# Side-chain variation in a nanobody designed against a bacterial ABM enzyme

## The starting interface

The starting design was a 120-residue nanobody (VHH), modelled with its CDR3 along a strand of the target and its CDR1 and CDR2 against a neighbouring helix. The target was a bacterial enzyme of the antibiotic biosynthesis monooxygenase (ABM) superfamily.

Target sequence: MAVIYEVSLSVDRAIEAEYRAWLDEHIRAMRALPGFTSAVLYDVLDPPPPAGQFAICVRYRVLDQAALETYLREHAPRMRAEGERRFAGRFRASRRVLRSIAAH

Starting nanobody: QVQLQESGGGLVQPGGSLRLSCAASGSNARILDAGWYRQAPGKQREQVATIYSSGSTEYADSVKGRFTISRDNAKNTVYLQMNSLKPEDTAVYYCNAYLQLSRYTWRDSWGQGTQVTVSS

Residues are numbered sequentially along each chain, not by an antibody scheme. All structures and effects were computed by judging predicted interfaces, and nothing was measured in the laboratory.

In CDR3, the binder's Tyr104, Trp106 and Asp108 formed backbone hydrogen bonds with target Val97, Arg95 and Ala93, respectively. Asp108 also made a salt bridge with target Arg95 but lay near the like-charged target Glu84. Binder Tyr98 rested against target Arg80 and Arg95, while Asp33 of CDR1 paired with that same Arg80. Asp33 and CDR2's Tyr52 both touched target Pro77, and framework Arg45 and Trp110 met target Ala88. Each variant was compared with its parent, the best design up to that point.

## CDR3 and the target strand

The first variant combined Glu58→Asp, Thr105→Tyr and Arg107→Lys, and was predicted to bind better than the starting design. In CDR2, Asp58 just reached target Arg85, where the glutamate had made no lasting contact. Tyr105 brushed target Ser94 as well as Arg95 and Arg96, which the threonine had grazed. Lys107 settled against target Ser94, whereas the arginine had only skimmed it and Ala93. Binder Trp110 gained contact with target Gly89, while Asp108 lost its salt bridge. No single mutation could be credited, and all three were carried into the new parent.

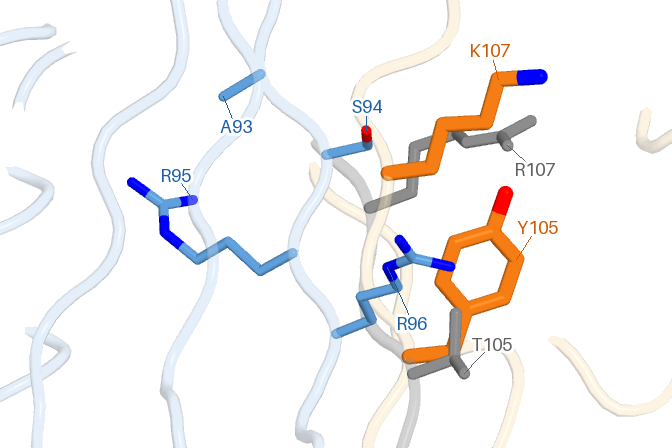
Arg107→Lys and Thr105→Tyr beside target residues Ala93 to Arg96, with old side chains in gray, new ones in orange and the target's residues in blue. Dashes in these pictures mark polar contacts in a single prediction; the description keeps to bonds found in a majority of the models.

Tyr52→His, Tyr98→Leu and Lys107→Arg together underperformed badly in silico. In the parent, Tyr52 lay against target Ala81, and Tyr98 hydrogen-bonded to target Arg95 while contacting Arg80. Leucine offers neither a hydroxyl nor an aromatic face for these arginines, but the variant could not be placed reliably, so the cause remained uncertain.

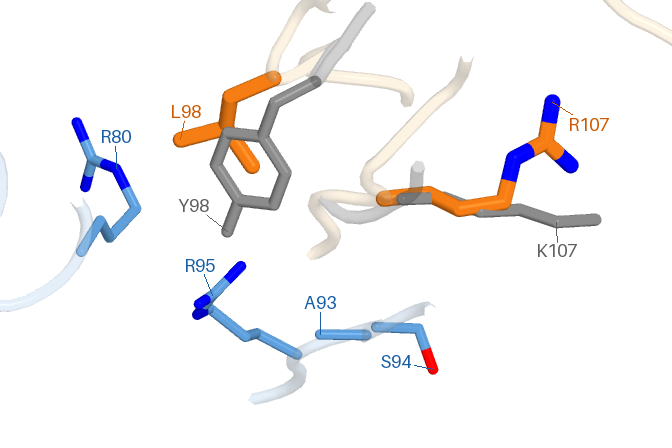
Tyr98→Leu and Lys107→Arg with target Arg80, Ala93, Ser94 and Arg95.

Asp33→Ser, Tyr98→Leu and Tyr105→His were predicted to weaken binding. The nanobody adopted another pose, with Ser33 and Leu98 against target Glu18 and His105 grazing target Glu25. Both Asp33 and Tyr98 had engaged target Arg80, and replacing them together may have released the binder from that site.

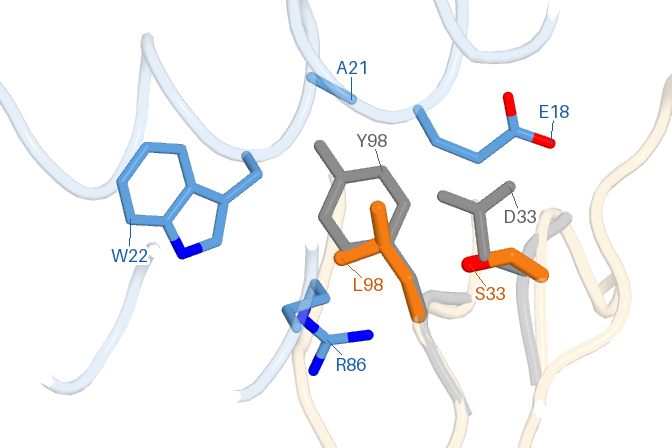
Tyr98→Leu and Asp33→Ser near target Glu18, Ala21, Trp22 and Arg86, with the old binder laid onto the new pose.

## CDR2 and the helix around Arg80

A variant carrying Ser53→Arg, Asp58→Thr and Lys107→Arg was predicted to bind worse. Ser53 had lightly touched target Pro77 and Arg80, and Asp58 had grazed target Arg85. Adding a positive charge and removing a negative one near these arginines was plausibly unfavourable, although no dependable pose emerged to show it.

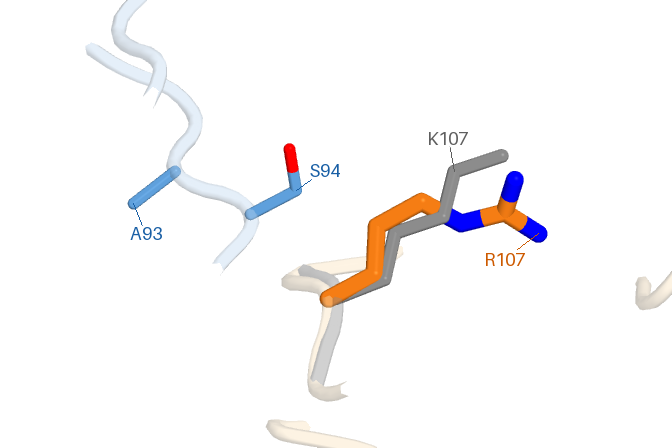
Lys107→Arg beside target Ala93 and Ser94.

With Ser53→Val, Tyr98→Trp and Lys107→Ser, predicted binding weakened greatly. Tryptophan kept an aromatic ring at position 98 but could not supply the tyrosine's hydroxyl, and serine offered less surface to target Ser94 than lysine had. The resulting complex was too uncertain to separate these effects from the change at position 53.

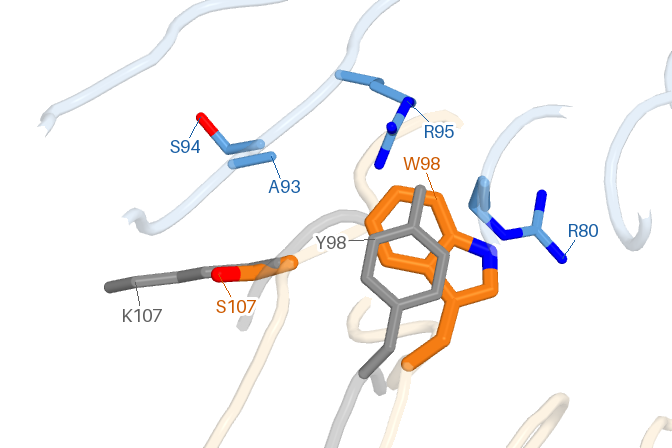
Tyr98→Trp and Lys107→Ser with target Arg80, Ala93, Ser94 and Arg95.

Ser53→Leu alone was predicted to bind far worse. The serine's faint contacts with target Pro77 and Arg80 did not account for so large an effect, and the leucine variant had no well-defined placement. A small polar side chain may have suited the shape of CDR2 or its close approach to the helix.

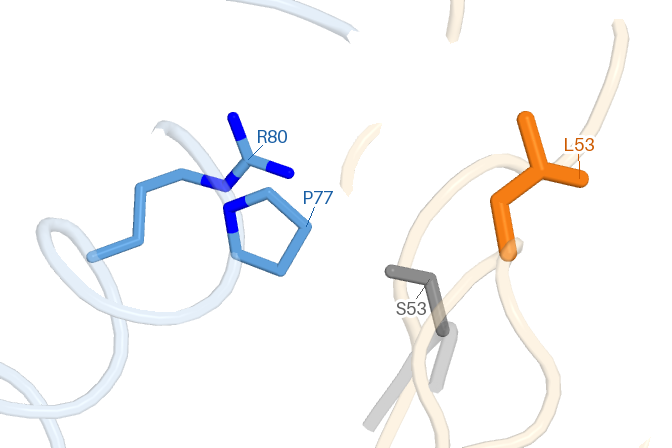
Ser53→Leu near target Pro77 and Arg80.

Leu32→Val, Tyr52→Trp and Tyr98→Glu fell far below the parent in silico. Leu32 had only grazed target Arg80, and tryptophan added bulk where Tyr52 had met target Ala81. Glutamate might in principle have paired with the target arginines flanking Tyr98, but no credible complex formed. Complementary charge did not rescue this combination.

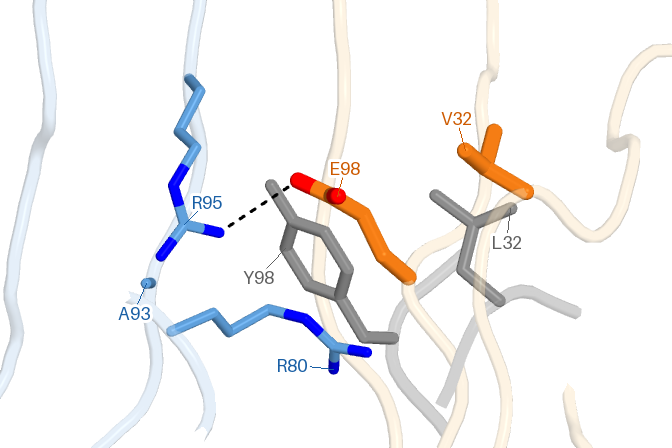
Tyr98→Glu and Leu32→Val with target Arg80, Ala93 and Arg95.

## The CDR3 side chains and their neighbours

The combination of Tyr98→Phe, Arg103→Lys and Lys107→Val was predicted to weaken binding. Phenylalanine lacks the hydroxyl available for bonding to target Arg95. Arg103 had formed a salt bridge with target Glu69, for which lysine keeps the charge but not the broad guanidinium group. Valine shortened the side chain facing target Ser94. With the pose unresolved, any of these could have contributed.

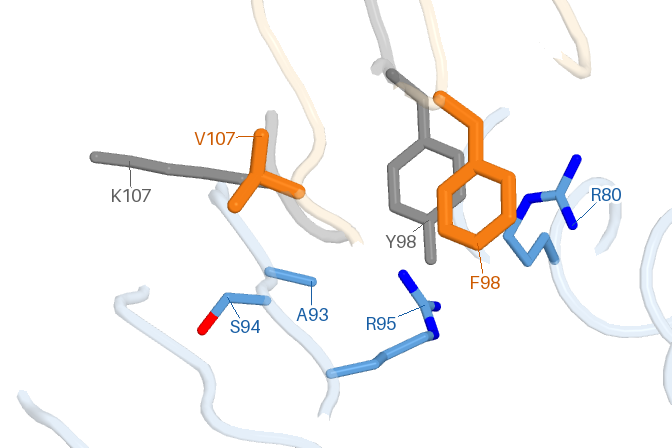
Tyr98→Phe and Lys107→Val with target Arg80, Ala93, Ser94 and Arg95.

Leu32→Arg, Ser53→Gly and Arg103→Pro produced a variant predicted to bind much worse. Proline removed the charge that had paired with target Glu69, and Arg32 put a positive charge at a position close to target Arg80. Glycine and proline may also have altered the loops' shapes, though no trustworthy structure was obtained.

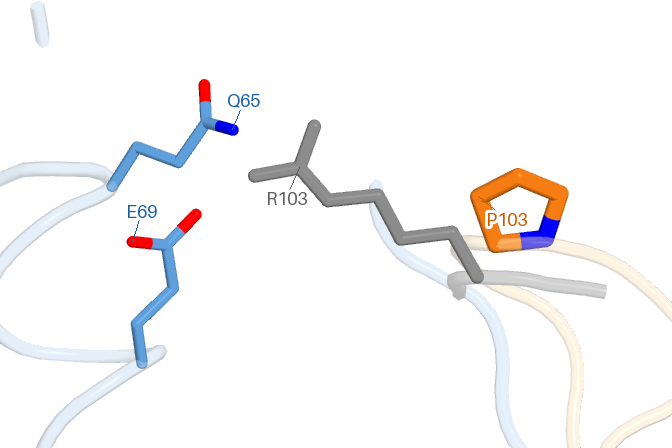
Arg103→Pro beside target Gln65 and Glu69.

Tyr52→Ala, Tyr98→Phe and Lys107→Arg underperformed by a wide margin in silico. Alanine removed the ring that had covered target Ala81, and position 98 again lost its hydroxyl. The binder's position was indeterminate, and the cost of restoring Arg107 could not be separated from the others.

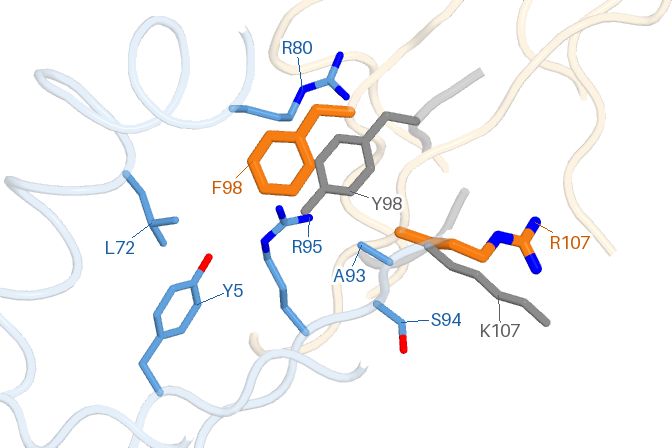
Tyr98→Phe and Lys107→Arg among target Tyr5, Leu72, Arg80, Ala93, Ser94 and Arg95.

The single reversion Tyr105→Thr was predicted to bind worse. The tyrosine had made only glancing contact with target Ser94, Arg95 and Arg96, yet without it the complex was no longer well defined. This isolated a contribution from one of the first variant's mutations, perhaps because the broad ring covered the strand or steadied CDR3.

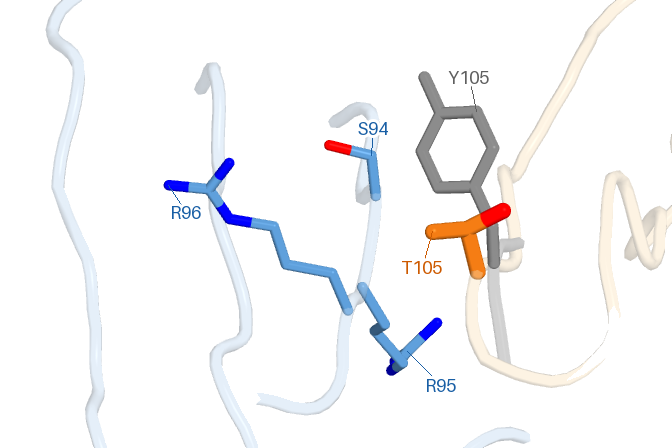
Tyr105→Thr beside target Ser94, Arg95 and Arg96.

Tyr98→Phe, Tyr104→Val and Tyr105→Phe were predicted to weaken binding severely. In the parent, Tyr104 hydrogen-bonded to target Gln65 and Glu69 and nestled against target Leu72 and Val97. Valine has neither the reach nor the polar tip to serve this mixed surface. The other two tyrosines also lost their hydroxyls, however, and no convincing pose remained.

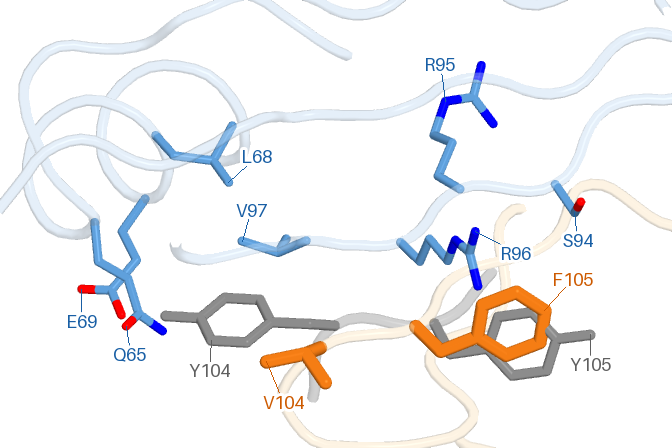
Tyr104→Val and Tyr105→Phe with target Gln65, Leu68, Glu69 and Ser94 to Val97.

## Charged residues across the interface

Asp33→Thr, made on its own, was predicted to bind far worse. The aspartate had formed a salt bridge with target Arg80, which neutral threonine cannot reproduce. Although the variant's placement was unreliable, the result suggested that a negative charge here helped to anchor the nanobody.

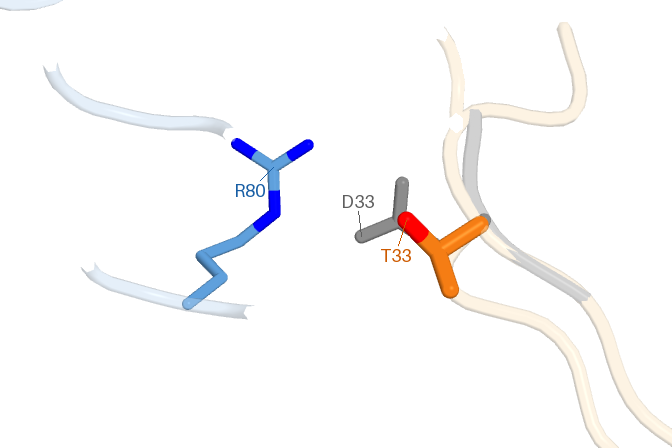
Asp33→Thr opposite target Arg80, with the variant laid onto the earlier design's pose.

Tyr52→Arg, also made alone, outperformed the parent by a large margin in silico. The arginine rested against target Ala81 just as the tyrosine had, so the contacts did not explain the gain. Attraction to the nearby target Glu84 was conceivable, but no salt bridge was seen. This variant became the parent.

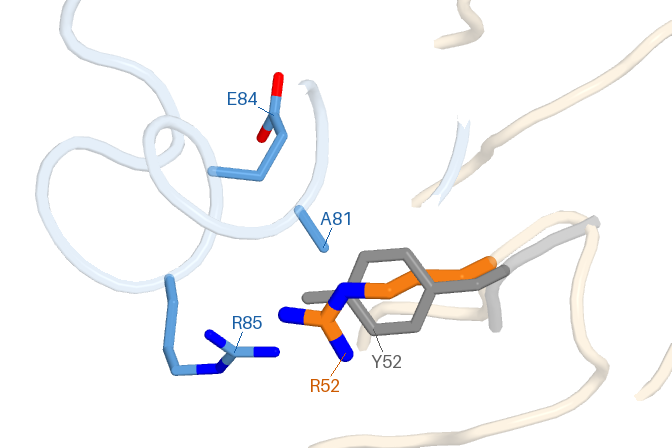
Tyr52→Arg beside target Ala81, Glu84 and Arg85.

Asp33→Tyr, Arg103→His and Tyr104→His were predicted to bind far worse than this parent. The mutations removed the charged partners of target Arg80 and Glu69, since histidine is mostly neutral, and shortened the side chain that had spanned target Gln65 and Val97. The model found no secure arrangement, consistent with disruption at both helices.

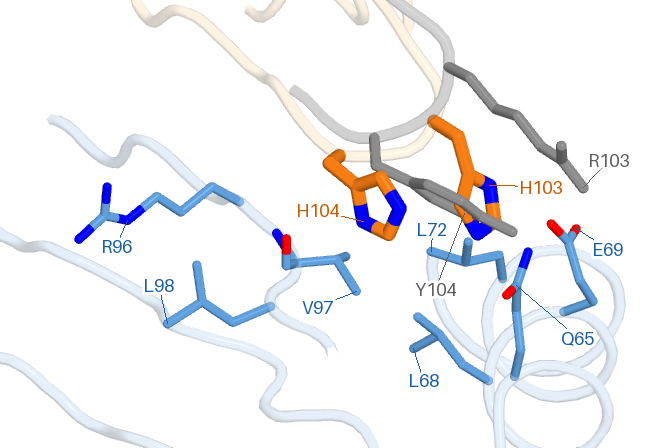
Tyr104→His and Arg103→His near target Gln65, Glu69, Leu72 and Val97, with the variant laid onto the earlier design's pose.

Predicted binding dropped sharply with Asp33→His, Tyr98→Asp and Tyr104→Ser. Supplying a carboxylate at position 98 did not rescue a variant lacking the one that had paired with target Arg80. Serine kept a hydroxyl at position 104 but was probably too short to use it as tyrosine had. The binding mode was again uncertain.

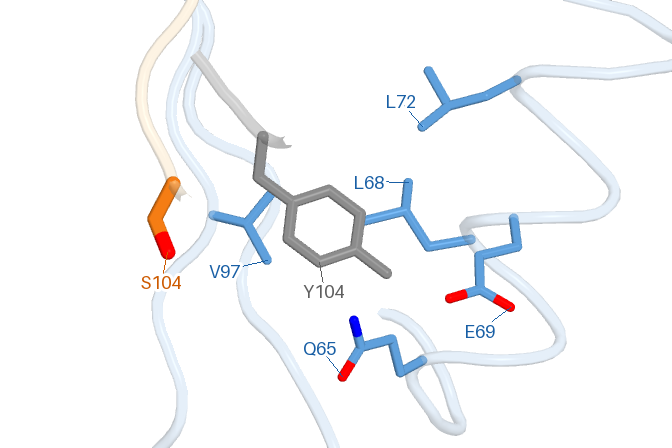
Tyr104→Ser with target Gln65, Leu68, Glu69, Leu72 and Val97.

## Between the helix and the strand

Tyr98→Pro alone greatly underperformed in silico. Proline still touched target Arg80 but lost both the packing and the hydrogen bond with target Arg95. The interface also shifted: binder Tyr37, Arg52 and Asp108 lost contact with target Gly89, Ala81 and Arg92, respectively. Asp33 regained target Pro77, and Asp108 leaned on target Ala93 and recovered its salt bridge with Arg95, but these gains did not compensate. Tyrosine appeared to link helix and strand, although proline's backbone constraints may have added to the loss.

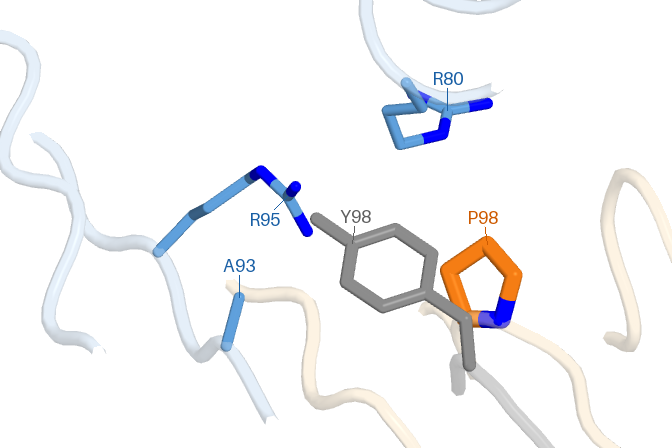
Tyr98→Pro with target Arg80, Ala93 and Arg95.

Arg52→Tyr, Ser54→Asp and Asn96→Thr together were predicted to strengthen binding, and were retained. The restored Tyr52 lay across target Ala81, Glu84 and Arg85, where the arginine had contacted only Ala81. Binder Tyr37 gained a hydrogen bond to target Glu84, Asp58 formed a salt bridge with target Arg85, and Asp108 no longer sat close to Glu84. Positions 54 and 96 made no persistent target contact before or after. Yet they alone distinguished this variant from the earlier parent with Tyr52, so one or both probably acted indirectly, perhaps by adjusting how the loops sat.

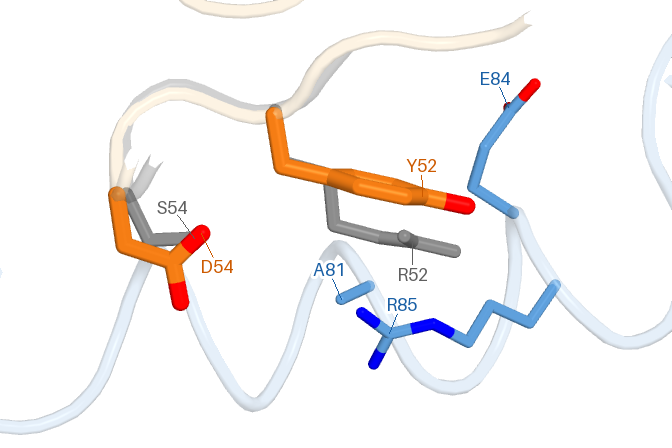
Arg52→Tyr and Ser54→Asp near target Ala81, Glu84 and Arg85.

## The resulting interface

This last variant was the best overall, with a confidently modelled interface, and was predicted to bind far better than the starting design. It differed from the start by Ser54→Asp, Glu58→Asp, Asn96→Thr, Thr105→Tyr and Arg107→Lys.

Final nanobody: QVQLQESGGGLVQPGGSLRLSCAASGSNARILDAGWYRQAPGKQREQVATIYSDGSTDYADSVKGRFTISRDNAKNTVYLQMNSLKPEDTAVYYCTAYLQLSRYYWKDSWGQGTQVTVSS

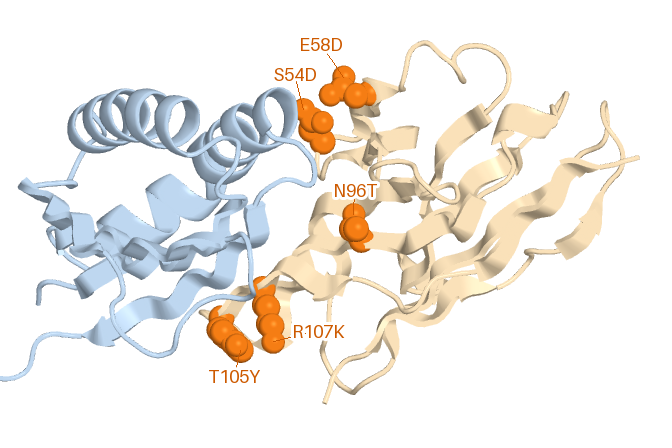
The whole final complex, with the target in pale blue, the binder in pale orange and side chains that differ from the start as orange spheres.

The predictions favoured a binder that pairs with the target's strand through the backbone of Trp106 and Asp108 while holding the helices with charged and aromatic side chains. Acidic residues at binder positions 33 and 58 faced target Arg80 and Arg85, and Arg103 faced target Glu69. Tyrosine suited position 98, between target Arg80 and Arg95, and position 104, where the target offers both polar and hydrophobic partners. Framework Tyr37 and Trp110 covered the loop at target Gly89.

Position 52 accepted arginine or tyrosine depending on its context, while serine was favoured at 53 and tyrosine over threonine at 105. Support for Asp58, Arg103, Tyr104 and Lys107, and for Asp54 and Thr96 outside the contact surface, came only from combined mutations. The predictions argued most directly against neutralising Asp33, placing leucine at 53 or proline at 98, and treating a lightly touching residue as free to change.